The site on this DUF35 domain-containing protein from Planctomycetota poses a mixed chemical problem. Its strands and loops set aromatic and aliphatic side chains beside charges, hydroxyls and backbone groups, so a binder has to cover greasy surface while making up for the water it strips from polar atoms.

Target sequence: MTNQISPEIAEFKLVHLDAGVGTFAVPGTGYRIALTVPEDFDAPTGRRVRGRVRGHALRMHRTSAGGNFIEPLEGRPRIVQGTVLAIDPAADEVILDLVVPFRISMAEGQSAQEFATGEMVNFYMHPGASFTPERDAS

Starting minibinder, 68 residues: GIIEKEERTVRVFLKPGVKPEDEVREVLRREYLEDEDPYDESRYIKFDWHYDPDTRILTIYIERYRLQ

Backbone model:
Amino acid sequence: MTNQISPEIAEFKLVHLDAGVGTFAVPGTGYRIALTVPEDFDAPTGRRVRGRVRGHALRMHRTSAGGNFIEPLEGRPRIVQGTVLAIDPAADEVILDLVVPFRISMAEGQSAQEFATGEMVNFYMHPGASFTPERDAS
Amino acid sequence: GIIEKEERTVRVFLKPGVKPEDEVREVLRREYLEDEDPYDESRYIKFDWHYDPDTRILTIYIERYRLQ
């Protein structure tokens, strides 16, 4: 079985790492996203890193408008809009294209199965979004 | 239930070369985030927007609320 996990893997450039928070640049954009990292995450600044970004929606809504974005450009994601890339019913989570892929857990009272691939959604994101490195053999 | 609710419509003329989503992001930042605690977890946002490329009018519909 070939498992394509491209909808879940984000690629960044690590810009800064301090006190359990990484600052990750999205190449070709002005984004510098702050994400909580594991305690044992230790990578040199300037290195390209790949991994999974997880977030939590305070309350997810459909929108008719296009365009994927995160506000602010620099810092922890707060207001987001993006496209549903996949639904994970077992985990009750959605994978969104929010400039890079995010796996989003649902607010209480909402279910991932209420949404569908290709829909546009927006919401306030819980400030605790995190990055877990995907460690590939080099 | 809802204990505060605020509805607003914002219309802007989109400058040439600006993507609609970038202007939406700027409006949200300027109008609704600069004056608030970004970590206030009791406040929710629902928004939609429409861009008419013939007139270059961007209309943004915003509903913000708190739940008890």
């Amino acid at each position: 079985m070939t498992n394509q996990i491209s909808p879940e893997i984000a690629e960044f450039k690590l810009v800064h790492l301090d006190a359990g928070v990484g600052t990750f640049a999205v190449p070709g954009t002005g984004y510098r996203i702050a994400l909580t990292v594991p305690e044992d995450f230790d990578a040199p600044t300037g290195r390209r890193v790949r991994g999974r970004v997880r977030g939590h929606a305070l309350r997810m809504h459909r929108t008719s408008a296009g365009g994927n974005f995160i506000e602010p450009l620099e810092g922890r994601p707060r207001i987001v809009q993006g496209t549903v890339l996949a639904i994970d019913p077992a985990a009750d989570e959605v994978i969104l294209d929010l400039v890079v892929p995010f796996r989003i857990s649902m607010a209480e009272g909402q279910s991932a199965q209420e949404f569908a691939t290709g829909e546009m959604v927006n919401f306030y994101m819980h400030p605790g979004a995190s990055f877990t490195p995907e460690r590939d053999a080099s | 239930g809802i204990i505060e609710k605020e509805e607003r419509t914002v219309r802007v003329f989109l400058k040439p070369g600006v993507k609609p989503e970038d202007e939406v992001r700027e409006v949200l930042r300027r109008e609704y985030l600069e004056d608030e605690d970004p970590y206030d977890e009791s406040r929710y946002i629902k928004f939609d927007w429409h861009y008419d490329p013939d007139t270059r009018i961007l209309t943004i519909y915003i509903e913000r609320y708190r739940l008890q």

All structures and binding outcomes here are computed, and none has been tested at the bench. Each design makes one or more swaps in the current lead, the best binder so far, which at first is the starting sequence.

## Design 1: positions 25 and 48

Swapping R to Y at position 25 and D to E at position 48 gives a design predicted to fall far short of the current lead. In the binder's first helix, R25 forms a salt bridge with target E71, while D48, on its second strand, hydrogen-bonds to the target's T63–A65 loop. The variant cannot be placed reliably. Losing the charge or lengthening the acid could each be responsible.

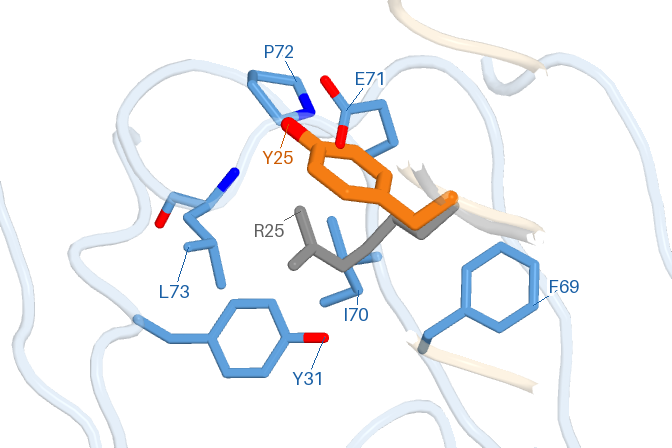
R to Y at position 25, overlaid on the earlier pose, with the old side chain gray, the new one orange and target residues including F69 and E71 blue. Only one of the repeated predictions is pictured each time, with dashes for its possible hydrogen bonds; the description keeps to bonds found in a majority of the models.

## Design 2: positions 21, 29 and 46

With E to N at position 21, R to H at position 29 and K to N at position 46, predicted affinity goes down. The original side chains lie against target F69, E71 and H61, respectively. All the replacements are shorter and may lose that reach, but there is no dependable model of the complex to check.

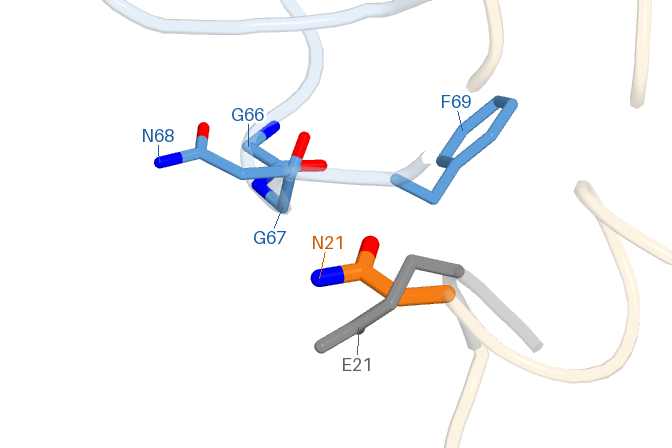
E to N at position 21, overlaid on the earlier pose near target G66, G67, N68 and F69.

## Design 3: position 46

The computed consequence of K to H at position 46 is essentially preserved binding. Histidine keeps this second-strand position in contact with target H61 and adds a hydrogen bond to the backbone of target R62. The extra bond brings no evident benefit, and the current lead keeps its lysine.

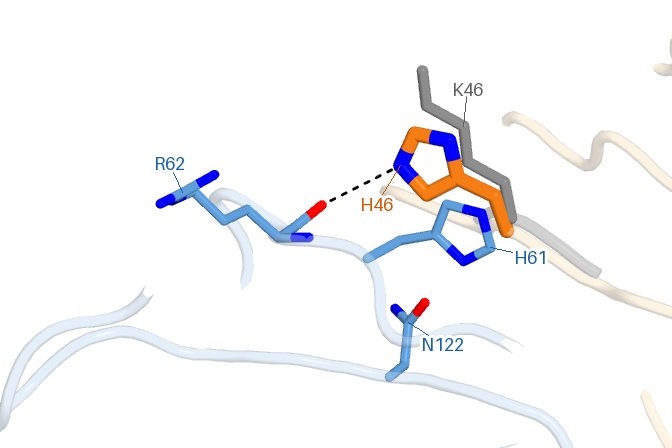
K to H at position 46, with target H61, R62 and N122.

## Design 4: position 65

The variant with Y to H at position 65 is expected to bind more weakly than the current lead. On the binder's third strand, Y65 rests against target R59 and H61 and hydrogen-bonds to both. Histidine is also a polar aromatic, but probably cannot reach as far as the tyrosine hydroxyl. Its own contacts remain uncertain.

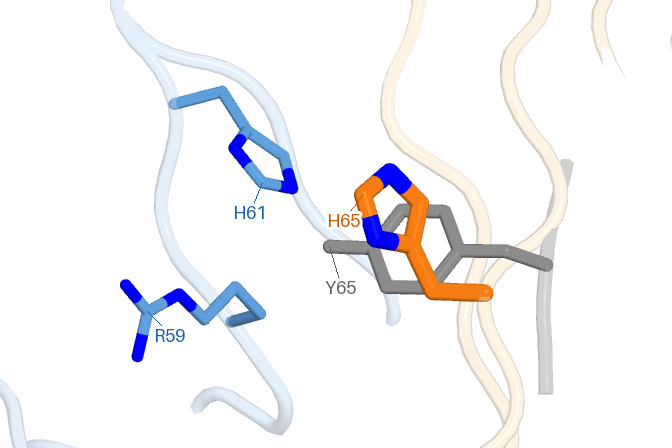
Y to H at position 65, beside target R59 and H61.

## Design 5: position 36

After E to V at position 36, the binder is predicted to engage the target much as before. E36, in the binder's second helix, only grazes target Y124, and valine finds no lasting partner. Binder P38 and F47 lose touch with target R78 and Q81, respectively, at no apparent cost. The position looks peripheral, and the swap is not kept.

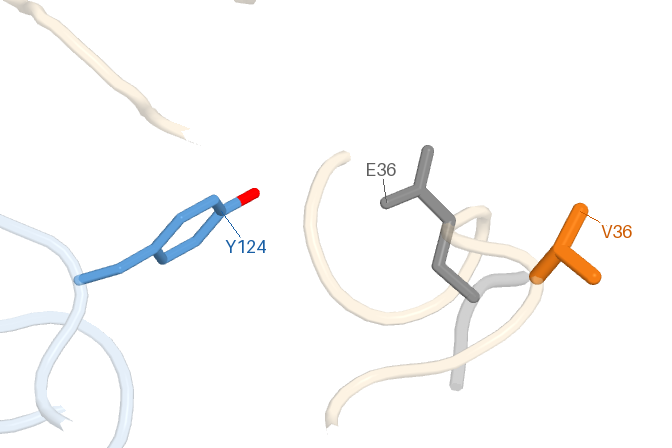
E to V at position 36, with target Y124.

## Design 6: positions 21, 25 and 48

Together, E to F at position 21, R to L at position 25 and D to R at position 48 appear to impair modelled binding severely. Binder E21 and R25 both flank target F69, which might suit hydrophobic replacements. However, leucine cannot pair with target E71, and arginine puts a long cation where a short acid bonded to the target loop. No trustworthy pose emerges to separate these effects.

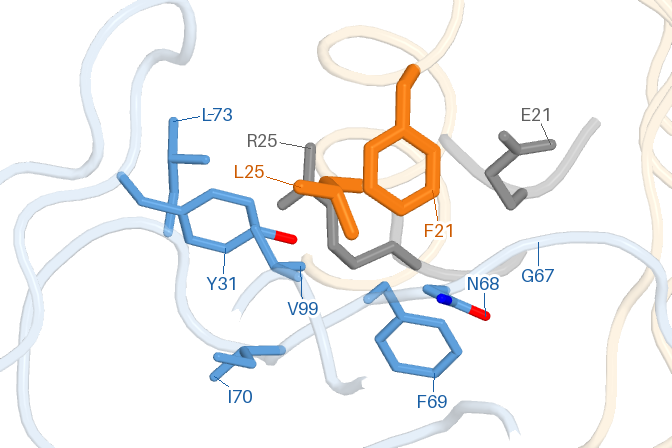
R to L at position 25 and E to F at position 21, near target Y31, F69, I70 and L73.

## Design 7: position 43

Swapping R to Y at position 43 gives a design predicted to outperform the current lead by a wide margin, and it takes over. Both side chains sit against target Y124 from the binder's second strand, and an aromatic ring may be the better companion for it.

The interface also adjusts elsewhere. Binder R25 gains hydrogen bonds to target Y31 and the I70 backbone, and binder P38 gains a backbone hydrogen bond with target R76. Binder V24 and F47 lose contact with target F69 and Q81, respectively, and binder I45 loses its backbone bond to target H61. The gain belongs to this swap, though its mechanism need not be local.

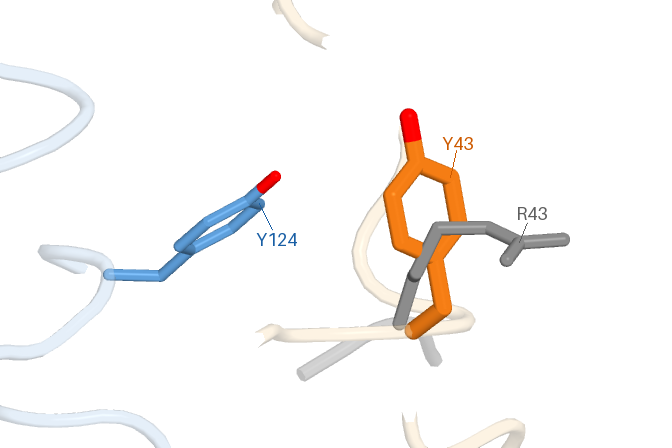
R to Y at position 43, beside target Y124.

## Design 8: position 25

With R to E at position 25, predicted affinity drops sharply. The arginine lies along target F69, donates hydrogen bonds to target Y31 and the I70 backbone, and pairs with target E71. Glutamate cannot donate those bonds and would face a like charge. That is a likely explanation, although the variant's placement is unresolved.

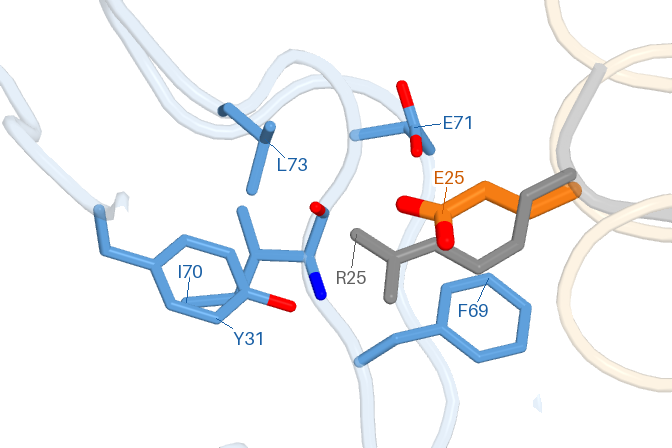
R to E at position 25, overlaid on the earlier pose among target Y31, F69, I70 and E71.

## Design 9: positions 38 and 46

The computed result of P to V at position 38 and K to E at position 46 is greatly weakened binding. In the second helix, valine gives up proline's backbone bond with target R76 and only brushes target R78. Binder E46 keeps contact with target H61 and even hydrogen-bonds to it, but its neighbour F47 loses a backbone bond to target T63, and binder D48 sits less closely against target S64. The strand may be loosening, though neither swap can be singled out.

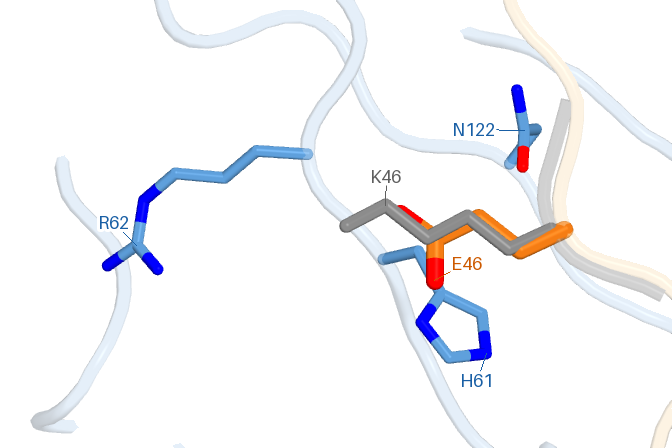
K to E at position 46, with target H61, R62 and N122.

## Design 10: positions 33 and 48

The variant with L to A at position 33 and D to L at position 48 is expected to bind far more weakly than the current lead. From the first helix, binder L33 fits against target E71, R78 and I79, space that alanine would struggle to fill. Leucine at 48 roughly keeps aspartate's shape but has no side-chain hydrogen bonds to offer. Either loss could matter, and the complex cannot be modelled with confidence.

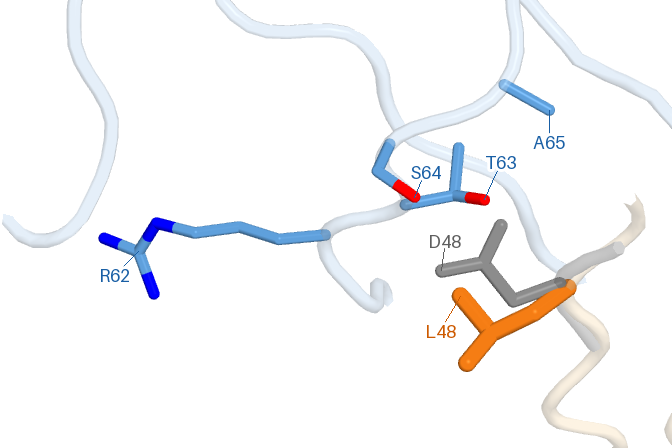
D to L at position 48, beside target R62, T63, S64 and A65.

## Design 11: positions 22 and 67

After D to E at position 22 and L to E at position 67, the binder is predicted to engage the target more readily, and both swaps carry forward. Position 22, in the first helix, has no stable target contact before or after. On the third strand, an unengaged leucine becomes a glutamate that forms a salt bridge with target R59, a plausible contribution that is not tested alone.

Meanwhile, binder I45 regains its backbone bond to target H61 and meets target F123, and binder F47 returns to target Q81. Binder Y43 and Y44 ease away from target Y124, and Y44 from target H61 too.

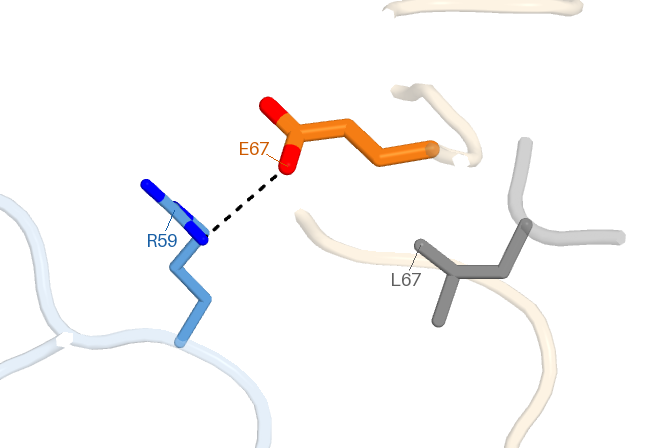
L to E at position 67 near target R59, with the old binder overlaid on the new pose.

## Design 12: positions 34, 38 and 45

Together, E to D at position 34, P to V at position 38 and I to L at position 45 appear to improve modelled binding, making this the current lead. Binder L45 keeps the backbone bond to target H61 and the contact with Y124, while trading target F123 for I79. Leucine's different branching may suit that hydrophobic patch.

Loop position 34 has no steady target contact either way, and binder V38 loses proline's contacts with target R76 and R78. Elsewhere, binder Y32 gains a backbone bond with target Y124, binder R64 settles against that same tyrosine, and binder L33 reaches target P72. The credit cannot be divided, but valine at 38 is tolerable here, which casts suspicion on E46 in design 9.

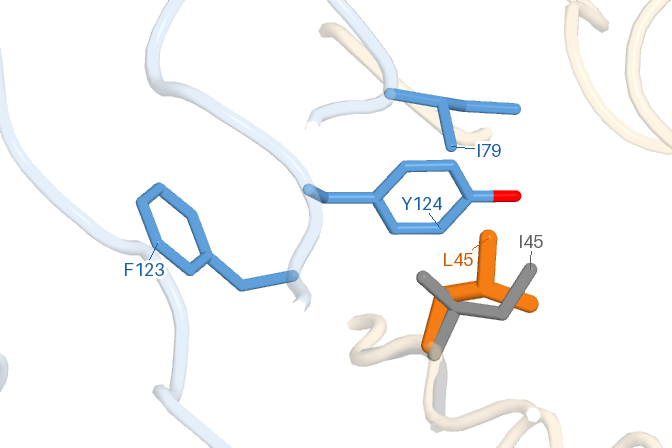
I to L at position 45, with target I79, F123 and Y124.

## Design 13: positions 45, 46 and 47

Swapping L to I at position 45, K to G at position 46 and F to Y at position 47 leaves predicted binding far below that of the current lead. The backbone bonds from 45 and 47 survive, but side-chain contact thins: binder I45 misses target I79, binder G46 scarcely reaches target H61, and binder Y47 misses target Q81. Glycine may also make the strand less stable.

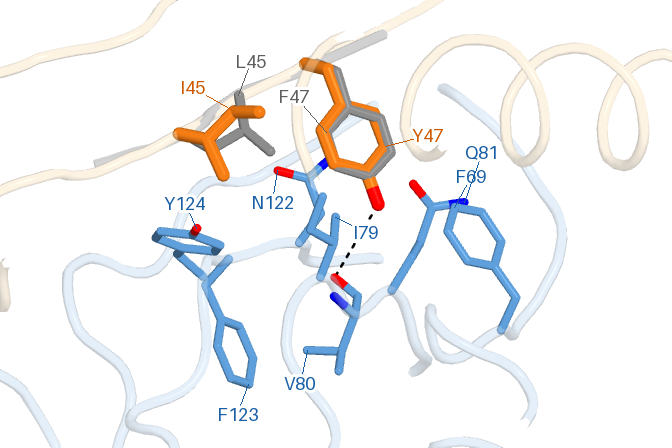
F to Y at position 47 and L to I at position 45, among target F69, I79, Q81, N122 and Y124.

## Design 14: position 47

With F to L at position 47, predicted affinity falls. Leucine retains the backbone bonds to target T63 and N122 but loses the ring's close fit against target F69, I79, Q81 and N122. Next door, binder D48 sits less snugly against target T63 and S64. Hydrophobicity alone seems insufficient without the ring's size and flat face.

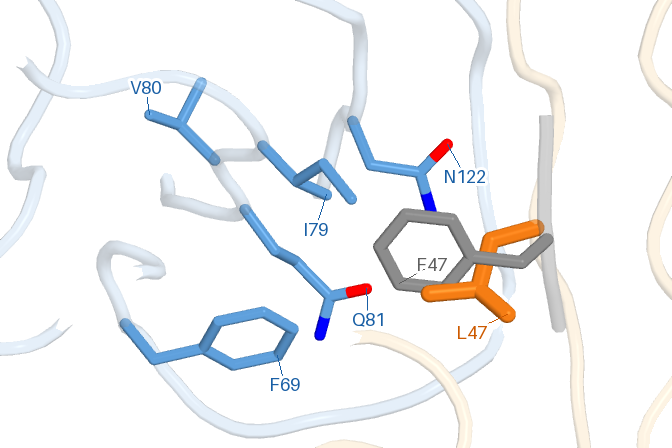
F to L at position 47, with target F69, I79, Q81 and N122.

## Design 15: positions 43 and 47

The computed consequence of Y to W at position 43 and F to N at position 47 is much weaker binding. By now binder Y43 only skims target L58 and Y124, whereas F47 is closely surrounded. Given design 14, a small polar amide at 47 is the likelier liability, but the pose is uncertain and the bulkier tryptophan may contribute.

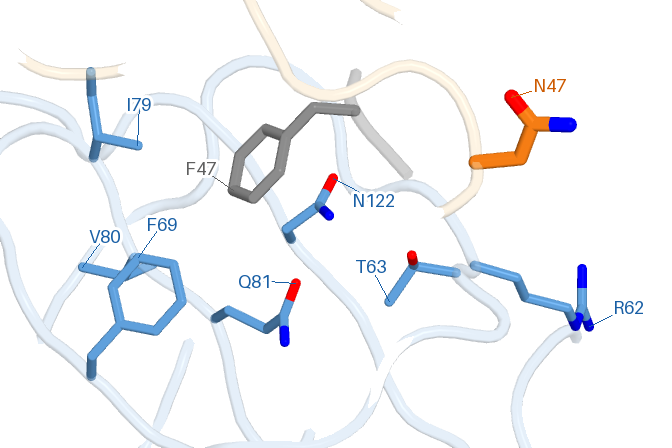
F to N at position 47, overlaid on the earlier pose among target T63, F69, I79, Q81 and N122.

## Design 16: positions 28, 35 and 65

The variant with L to P at position 28, D to E at position 35 and Y to F at position 65 is expected to bind much more weakly than the current lead. Binder L28 covers target F69 and I79, and proline would both shrink that contact and strain the first helix. Phenylalanine at 65 lacks the hydroxyl for bonding to target H61, while binder D35 has no regular target partner to lose. With no reliable placement, these remain inferences from the old contacts.

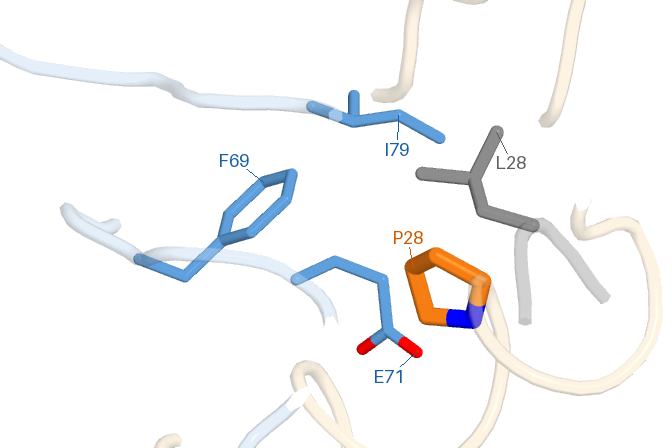
L to P at position 28, near target F69, E71 and I79.

## Design 17: positions 29, 35 and 48

After R to K at position 29, D to Q at position 35 and D to L at position 48, the binder is predicted to engage the target far less readily. Lysine keeps the positive charge yet loses the salt bridge to target E71, and position 35 stays unengaged. Binder L48 still touches target T63, but the hydrogen bonds to the target's T63 and S64 side chains and S64 and A65 backbone are gone. Both polar losses could contribute.

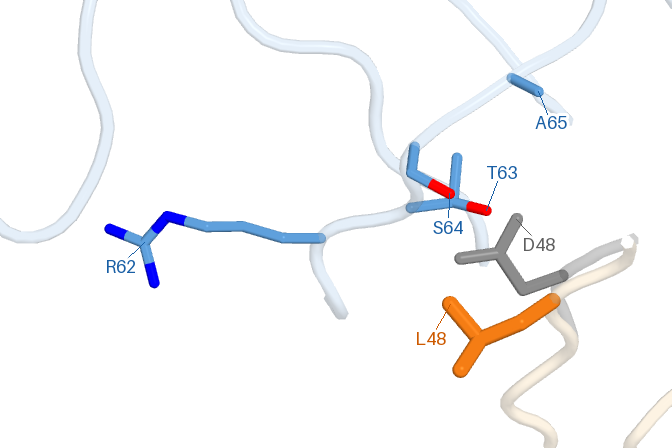
D to L at position 48, with target R62, T63, S64 and A65.

## Design 18: position 47

On its own, F to Y at position 47 appears to impair modelled binding severely. Tyrosine stays against target F69, Q81 and N122 and keeps the backbone bond to target T63, but loses the contact with target I79 and the backbone bond to N122. The hydroxyl probably fits poorly in this enclosed spot. This swap could also account for much of the loss in design 13, although the contacts lost there differ.

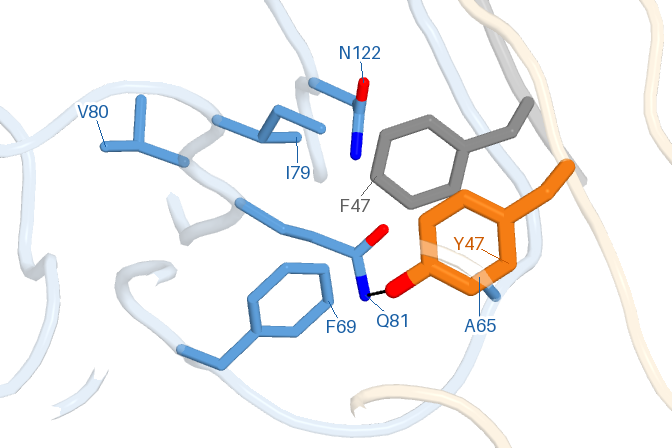
F to Y at position 47, among target A65, F69, I79, Q81 and N122.

## What the target asks of a binder

The best binder overall is design 12, which has a confidently modelled interface and is predicted to bind far better than the start. It carries D to E at position 22, E to D at position 34, P to V at position 38, R to Y at position 43, I to L at position 45 and L to E at position 67.

Final sequence: GIIEKEERTVRVFLKPGVKPEEEVREVLRREYLDDEDVYDESYYLKFDWHYDPDTRILTIYIERYREQ

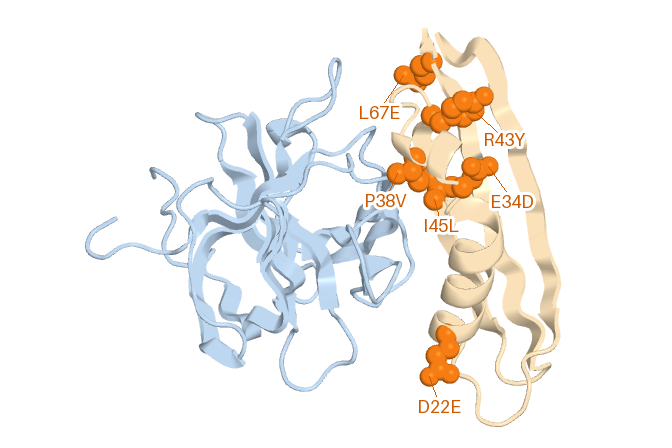
The whole final complex, with the target pale blue, the binder pale orange and side chains that differ from the start as orange spheres.

The predictions favor a second strand that makes backbone hydrogen bonds with target H61, T63 and N122 and presents phenylalanine at 47 to target F69 and I79. Binder leucines at 28, 33 and 45 complete the cover over target I79.

Around that hydrophobic centre, they favor polar groups of the proper reach: arginine at 25, and probably 29, facing target E71, and tyrosine at 65 bonding to target H61. Aspartate at 48 suits the target's T63–A65 loop, and every design replacing it fares far worse, although always alongside other swaps. Tyrosine at 43 is the only gain isolated to one swap, despite its faint final contact. Leucine at 45 and glutamate at 67 arrive in favorable combinations, but the latter's salt bridge is not among the final contacts.

The models argue against an acid at 25, histidine at 65, and leucine or tyrosine at 47. Less directly, they discourage proline at 28 and glycine or glutamate at 46. They leave room for valine at 36 and histidine at 46, but at position 47 even one added hydroxyl carries a large predicted cost.